Substitutions in a minibinder against Mycobacterium tuberculosis MT1599.1

The target is the uncharacterized protein MT1599.1 of Mycobacterium tuberculosis.

Target sequence: MGRHGSRWSRPPCFRVLRLWTYAHRCDLGHTDPLSRRTEMTTTERPTTMCEAFQRTAVMDPDAVALRTPGGNQTMTWRDYAAQVRRVAAGLAGLGVRRGDTVSLMMANRIEFYPLDVGAQHVGATSFSVYNTLPAEQLTYVFDNAGTKVVICEQQYVDRVRASGVPIEHIVCVDGAPPARSR

Starting binder sequence: GEKVDPLKAQAAYVKIRRKLQRMTVDEIEEIIEKHPDAVEEALEIIEENLSDGDVEVKPLDVFELYYILAVGSGTAIGDKKLFDLMNLIFS

Here is the predicted structure of the unmutated complex.
């Protein structure tokens, strides 16, 4: 007996999107959502994406959350949530608060996602910056966004400085903990 | 491909990211369900543009969610302009 549904006429994108909906978007209205989700009663749907993230990490801690093509690098939900917590604490330690903006200027690599989600857990707006923008265009981007912190690969640090925008902190992700580079 | 003014695209991306930050899971799911073709197209573009060593993130690609949200919110950017923005980001 064959299936008749649109379920198999599409790529697996819809299955992936449902997991992503549980995993990747939140508004941190609360100071410490990361520390409290061990309850067995989990029938209530999460309201925010950060709540969805934390619920998934509690429910499926050993499942793979992130992987590179070919599987050379993986991260479980447990490890992902731990990295998110560290990033959130580090950004808060740099003075990042709800409503602040964090720019990410780096490749699509496994380290991007804890940085992005960690900024969201602090209540900041995080966004990627095109890696190819010259310094004068970075000036416009950072001014328009009101960027407080830039997280970037070492190769972009000089260009970020050349933008001339008074970025409070430039955090380099290469060869060191991603929390800061100043 | 069509070229998009990178500064205008970058500003739209920041705006979309701010809106996503404030949305609930149910609101995001509603957008995904209302615009399945746009979501599928966005994910196909992203998958086609992943290189060796890039993270195969399921469902962790933040830009697909931004694309879905912008389409569902009826922003002035529209499907084609968001498609062009995705191509710029992943080129």
């Amino acid at each position: 007996m064959g299936r008749h549904g649109s379920r198999w006429s599409r790529p697996p994108c819809f299955r992936v999107l449902r997991l992503w909906t549980y995993a990747h978007r939140c508004d941190l209205g609360h100071t410490d959502p990361l520390s409290r989700r061990t309850e067995m009663t989990t029938t209530e749907r999460p309201t925010t994406m950060c709540e969805a993230f934390q619920r998934t990490a509690v429910m499926d801690p050993d499942a793979v959350a992130l992987r590179t093509p070919g599987g050379n690098q993986t991260m479980t939900w447990r490890d992902y949530a731990a990295q998110v917590r560290r990033v959130a604490a580090g950004l808060a330690g740099l003075g990042v608060r709800r409503g602040d903006t964090v720019s990410l200027m780096m490749a699509n690599r496994i380290e991007f996602y804890p940085l992005d989600v960690g900024a969201q857990h602090v209540g900041a707006t995080s966004f990627s910056v095109y890696n190819t923008l010259p310094a004068e265009q970075l000036t416009y981007v950072f001014d328009n966004a009101g960027t407080k912190v830039v997280i970037c690969e070492q190769q972009y640090v000089d260009r970020v400085r050349a933008s001339g925008v008074p970025i409070e902190h430039i955090v380099c992700v290469d060869g060191a903990p991603p929390a800061r580079s100043r | 491909g069509e070229k998009v003014d990178p500064l205008k695209a970058q500003a739209a991306y920041v705006k979309i990211r701010r809106k996503l930050q404030r949305m609930t899971v149910d609101e995001i799911e509603e957008i995904i369900e209302k615009h399945p073709d746009a979501v599928e197209e966005a994910l196909e573009i992203i998958e086609e543009n992943l290189s060796d060593g890039d993270v195969e993130v399921k469902p962790l690609d933040v830009f697909e969610l931004y694309y879905i949200l912008a389409v569902g919110s009826g922003t002035a950017i529209g499907d084609k302009k968001l498609f062009d923005l995705m191509n710029l980001i992943f080129s």

All structures, and all verdicts on whether binding rises, falls or holds, are computed rather than measured.

(1) Leucine in place of Val14, in the binder's first helix, is predicted to be advantageous, and this mutant becomes the current lead. Both side chains rest against target Phe127 and Ala145. The longer leucine may suit this hydrophobic patch, but the binder also shifts, so the cause is uncertain.

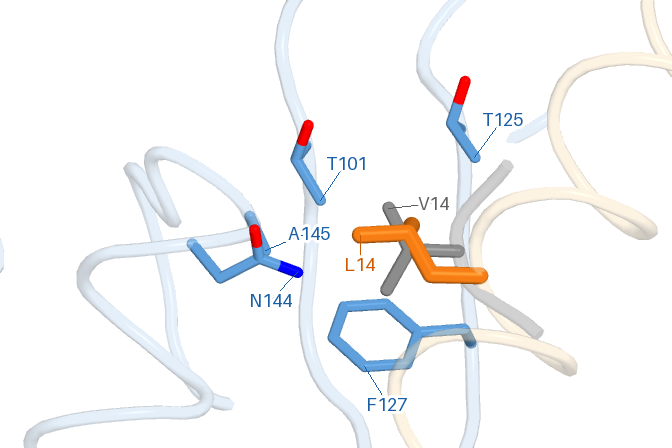
Leucine (orange) in place of Val14 (gray), with target Thr101, Thr125, Phe127, Asn144 and Ala145 in blue. Each close-up shows one of several predicted models, with close polar atoms joined by dashes; some don't hold up in repeat predictions, and the text doesn't count them.

(2) Aspartates in place of Met23, in a loop, and Glu44, in helix 3, leave predicted binding unchanged and are not kept. Position 23 has no stable partner in either form. Asp44 loses the glutamate's contact with target Arg10, which therefore seems dispensable.

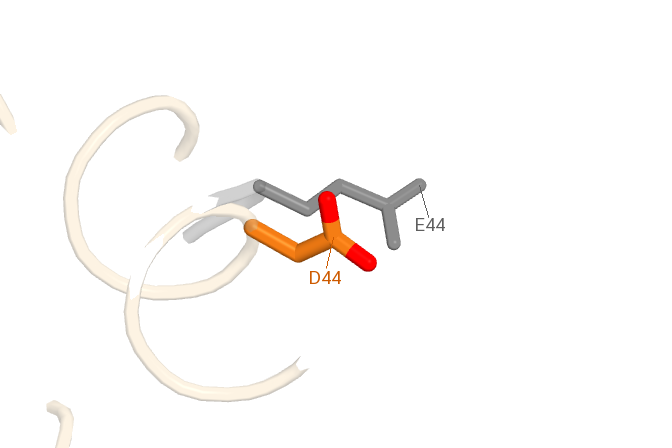
Aspartate in place of Glu44, with the old binder overlaid on the new pose and no target residue near enough to draw.

(3) Serine in place of Arg18 (helix 1) and isoleucine in place of Pro59 (a loop) are predicted to be neutral together, so the current lead stands. Serine gives up hydrogen bonds to target Thr101 and the Ala145 backbone, while position 59 moves from target Leu17 and Trp20 to Leu66 and Tyr113. The new hydrophobic contacts may offset the polar losses.

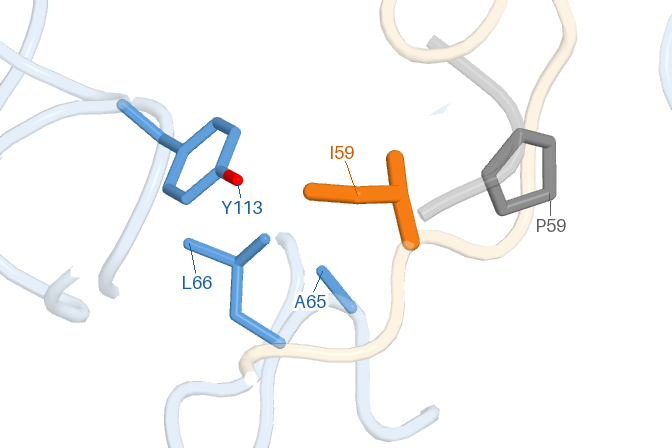
Isoleucine in place of Pro59 near target Ala65, Leu66 and Tyr113, with the old binder overlaid on the new pose.

(4) With serine in place of Val25 and tryptophan in place of Asp26 in helix 2, plus lysine in place of loop residue Leu60, the modelled interface deteriorates, and the mutant is dropped. Ser25 keeps a backbone hydrogen bond to target Thr47 but no longer lies against Thr48 and Met49. Trp26 forfeits the salt bridge to target Arg45, and Lys60 leaves target Trp20 and Met49. The binder adopts a different pose, and any of these losses could contribute.

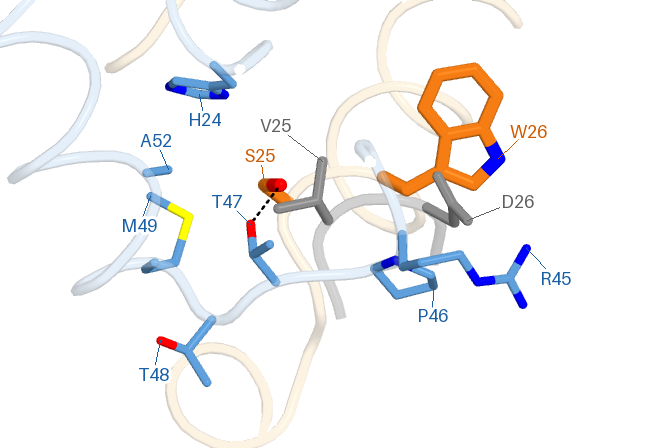
Serine in place of Val25 and tryptophan in place of Asp26, near target Arg45, Pro46, Thr47 and Met49.

(5) Lysine in place of Arg17 (helix 1), leucine in place of Val57 (a loop) and histidine in place of Phe63 (helix 4) give a predicted gain and are carried forward. Lysine preserves the salt bridge to target Asp116 and the hydrogen bonds to Ser126. Leu57 reaches target Leu66 and Trp77, whereas valine had no lasting partner. As the pose shifts, position 63 trades target Thr21 for Met49, Phe53 and Trp77, and hydrogen-bonds to Thr56. No single substitution can be credited.

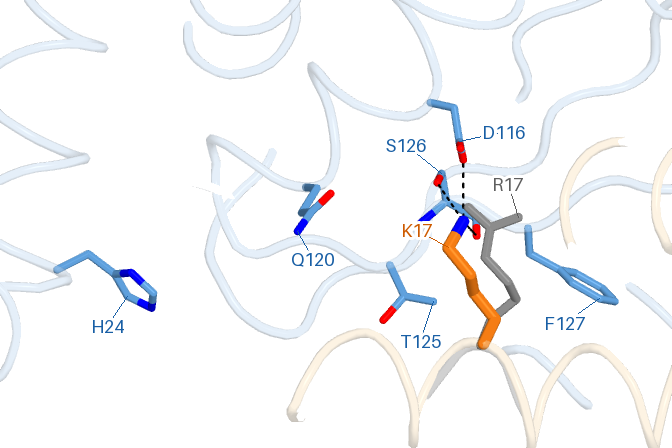
Lysine in place of Arg17, near target Asp116, Gln120, Ser126 and Phe127.

(6) Glutamate in place of loop residue Lys58, with phenylalanine in place of His63 and alanine in place of Thr75 in helix 4, is predicted to be deleterious and is not adopted. Glu58 adds a salt bridge to target Arg67, and Ala75 only grazes target Tyr130. Phe63 cannot hydrogen-bond to target Thr56, and it leaves Phe53 and Trp77 for Val117 and Gln120. That rearrangement may outweigh the new charge pair.

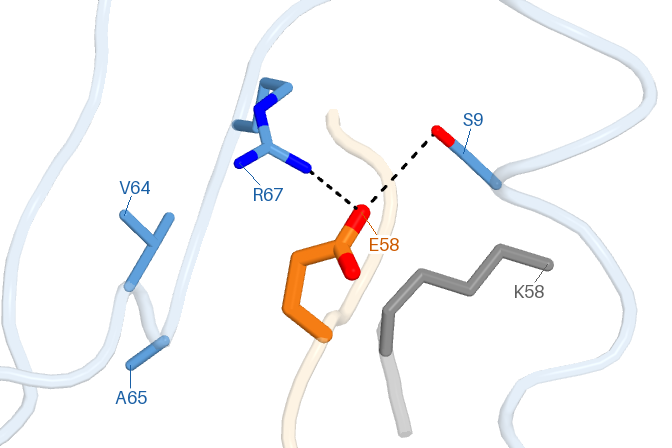
Glutamate in place of Lys58 near target Ser9, Val64, Ala65 and Arg67, with the old binder overlaid on the new pose.

(7) Isoleucine in place of Leu14 and leucine in place of Val71 (helix 4) produce a predicted loss, and neither is kept. Ile14 retains target Phe127 but loses Ala145, while Leu71 settles against target Asn108, which valine only brushed. Both substitutions conserve hydrophobicity, suggesting a problem of shape at one or both sites.

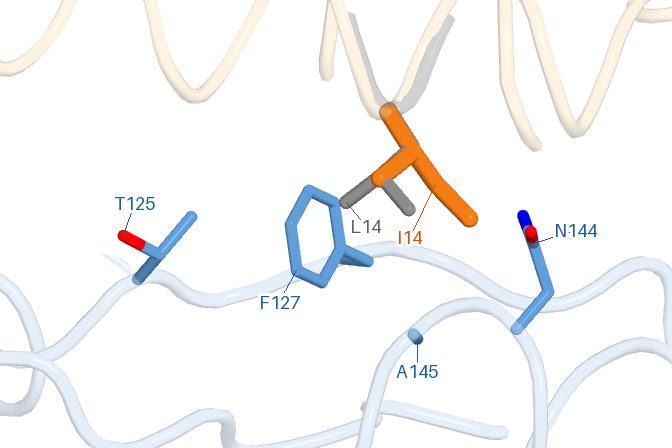
Isoleucine in place of Leu14, near target Thr125, Phe127, Asn144 and Ala145.

(8) With leucine in place of Gln21 (helix 1) and methionine in place of Leu57, the modelled interface improves, making this mutant the current lead. Position 21 exchanges hydrogen bonds to target Ala124 and Thr125 for nonpolar contact with Gln120 and Thr125. Met57 keeps target Leu66 but loses Trp77. Elsewhere, binder Leu20 meets target Met49 and binder Tyr66 meets target Tyr113, so the benefit may come from broader repacking.

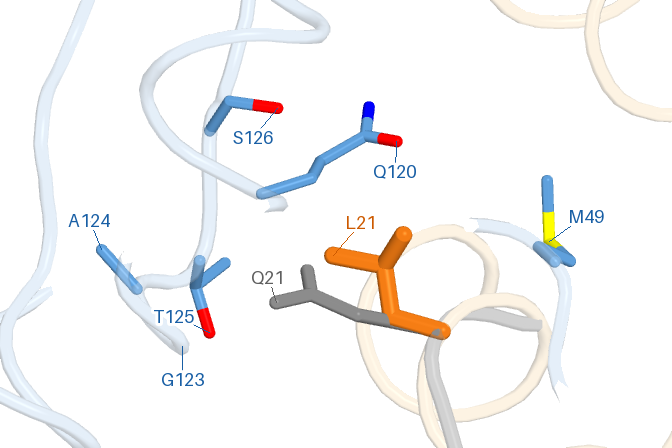
Leucine in place of Gln21, near target Met49, Gln120, Ala124 and Thr125.

(9) Proline in place of Asp52 and aspartate in place of Gly53 bring a slight predicted gain and enter the current lead. Before and after, these loop positions merely skim the target around Thr68, Pro69 and Asn108, so their contacts explain little. Adding proline and removing glycine may stiffen the loop.

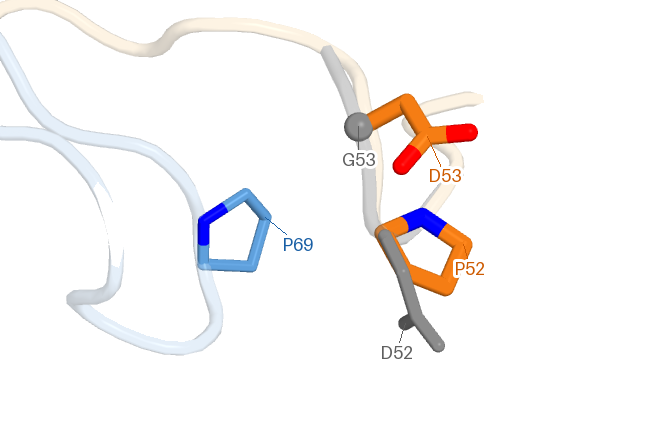
Proline in place of Asp52 and aspartate in place of Gly53, near target Pro69.

(10) Glutamate in place of Lys8 (helix 1), leucine in place of Met57 and valine in place of Lys58 are predicted to be tolerated, and the current lead is retained. Position 8 has no persistent contact either way. Leu57 regains target Trp77, and Val58 touches target Arg67 while preserving the backbone hydrogen bond to Ala65, without evident net benefit.

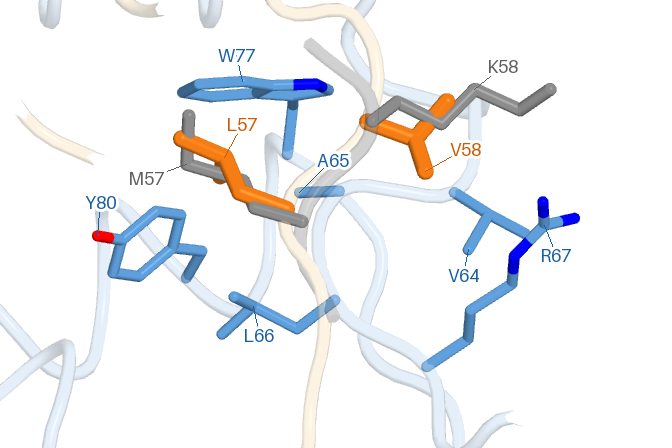
Valine in place of Lys58 and leucine in place of Met57, near target Ala65, Leu66, Arg67 and Trp77.

(11) For isoleucine in place of loop residue Val55 and tryptophan in place of His63, predicted binding is unchanged, and the pair is set aside. Ile55 keeps valine's partners, including target Leu66, Ile110 and Tyr113, and adds Arg67 and Thr68. Trp63 loses the hydrogen bond to target Thr56 and moves from Ala52 and Trp77 to Met49 and Phe53. Added nonpolar surface may compensate for the missing bond.

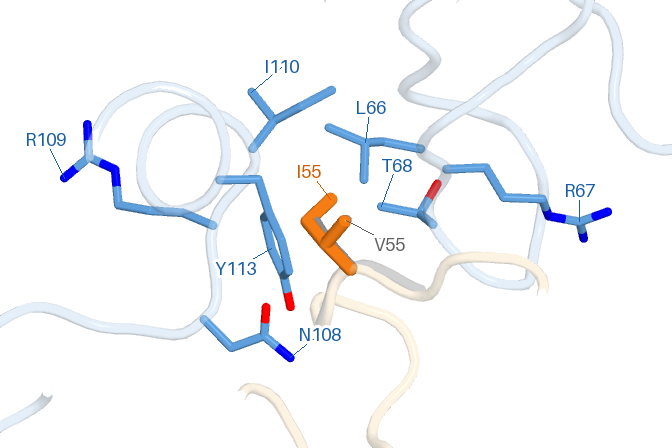
Isoleucine in place of Val55, near target Leu66, Arg67, Thr68, Ile110 and Tyr113.

(12) Valine in place of Lys58, now alone, is predicted to be neutral, and lysine stays. Valine adds contact with target Val64 and Ala65, and the backbone hydrogen bond to Ala65 persists. This position appears to work mainly through its main chain.

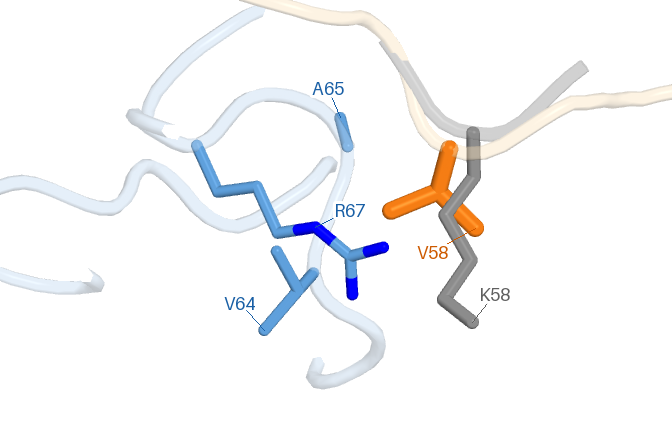
Valine in place of Lys58, near target Val64, Ala65 and Arg67.

(13) Valine in place of Leu14 with isoleucine in place of Val55 yields no clear predicted change, so the current lead holds. Val14 touches target Phe127 but not Ala145, while Ile55 again extends to target Arg67 and Thr68. The effects may cancel, or leucine's earlier advantage may matter less in this background.

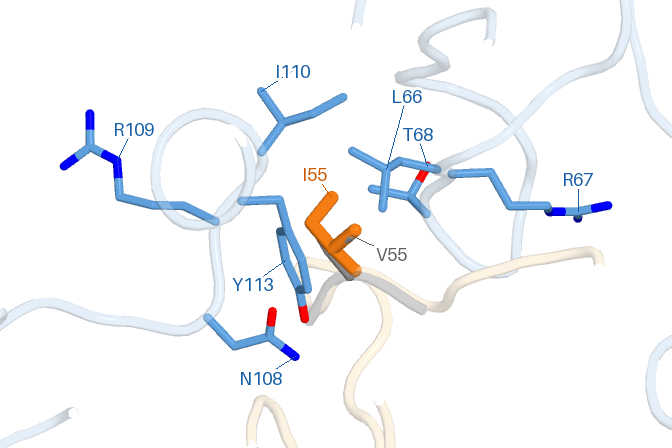
Isoleucine in place of Val55, beside target Leu66 to Thr68, Asn108 to Ile110, and Tyr113.

(14) Tryptophans in place of Lys17 and loop residue Glu56 are predicted to be tolerated but are not taken forward. Trp17 loses the salt bridge to target Asp116 and the bonds to Ser126, lying instead against Phe127. Trp56 loses the salt bridge to target Arg67 but keeps their backbone hydrogen bond. Neither charge pair seems essential, although aromatic contact may mask a cost.

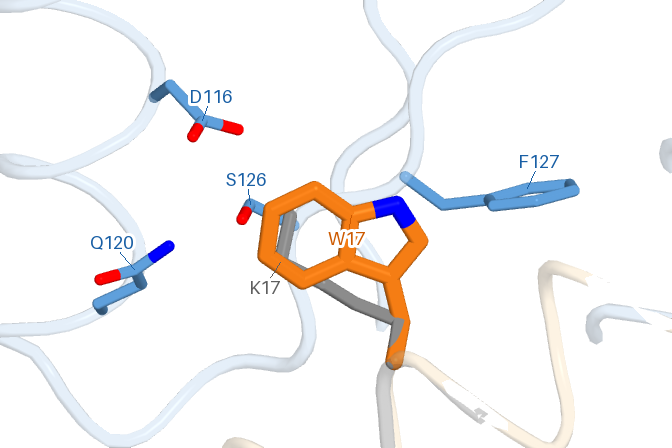
Tryptophan in place of Lys17, near target Asp116, Gln120, Ser126 and Phe127.

(15) Alanine in place of Leu21 and aspartate in place of Tyr66 (helix 4) are together predicted to be damaging and are discarded. Alanine falls short of target Met49 and Gln120. Tyrosine covers target Met49, Tyr113 and Val117 and hydrogen-bonds to Asp116, whereas aspartate, despite bonding to target Gln120, puts a negative charge beside that same Asp116. Lost packing and repulsion are both plausible causes.

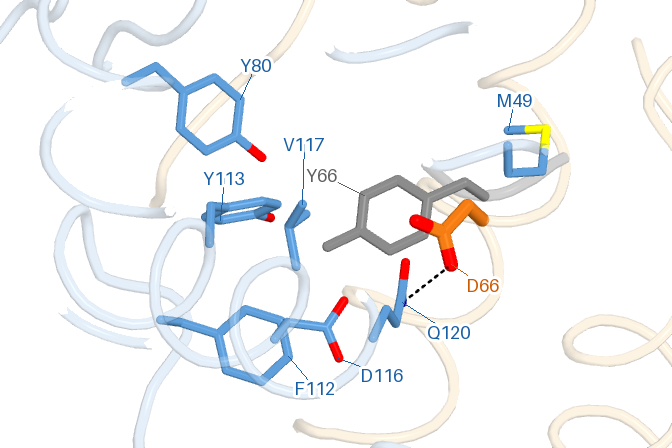
Aspartate in place of Tyr66, near target Met49, Tyr113, Asp116, Val117 and Gln120.

(16) With methionine in place of Arg18 and leucine in place of Val71, predicted binding is reduced, and the mutant is rejected. Methionine stays against target Thr125 but loses the hydrogen bonds to Thr101 and Ala145. Serine also lost them in a neutral mutant, so suspicion falls partly on Leu71, which is shared with mutant 7. Its marginal contacts with target Asn108 and Tyr113, however, offer no explanation.

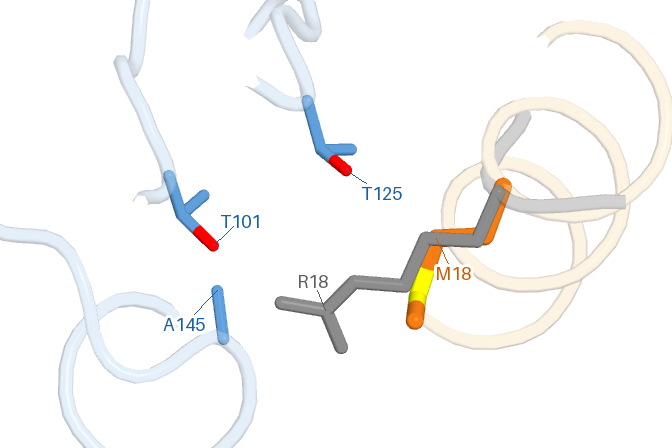
Methionine in place of Arg18, near target Thr101, Thr125 and Ala145.

The best design overall is mutant 9, which carries Leu14, Lys17, Leu21, Pro52, Asp53, Met57 and His63. It shows a large predicted gain over the start, and its interface is modelled with confidence.

Final binder sequence: GEKVDPLKAQAAYLKIKRKLLRMTVDEIEEIIEKHPDAVEEALEIIEENLSPDDVEMKPLDVHELYYILAVGSGTAIGDKKLFDLMNLIFS

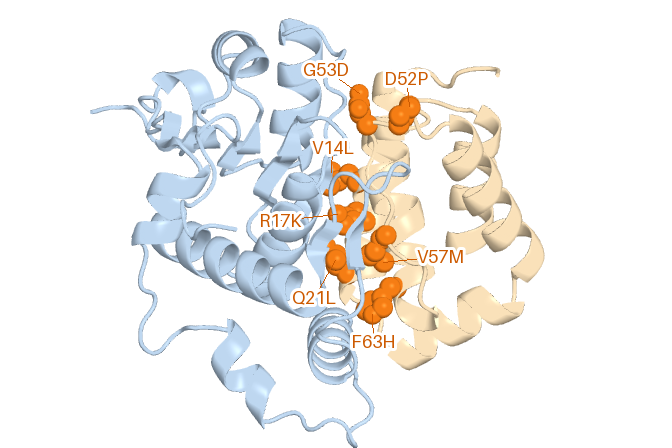
The final complex, with the target pale blue, the binder pale orange and side chains that differ from the start as orange spheres.

The predictions favor a first helix lying along the target strand from Thr125 to Ser128. Leucine suits binder position 14, against target Phe127 and Ala145, and appears to suit position 21, against target Met49, Gln120 and Thr125. Binder Gln10, never varied, joins Lys17 and Arg18 in supplying hydrogen bonds, although each basic residue is replaceable in some combinations. In helix 2, the models favor nonpolar Val25 at target Thr47 and acidic residues facing target Arg45.

In the binder loop, they favor hydrophobic side chains at positions 55 and 57 against target Leu66. Positions 56 and 58 pair through their backbones with target Arg67 and Ala65 and accept quite different side chains. In helix 4, rings that can also hydrogen-bond appear well suited, with binder His63 at target Thr56 and binder Tyr66 at target Asp116.

The changes to avoid are all inferred from combined substitutions. They include placing an acid beside target Asp116, shrinking or making polar the binder side chains around target Met49, and introducing isoleucine at binder position 14, phenylalanine at 63 or leucine at 71.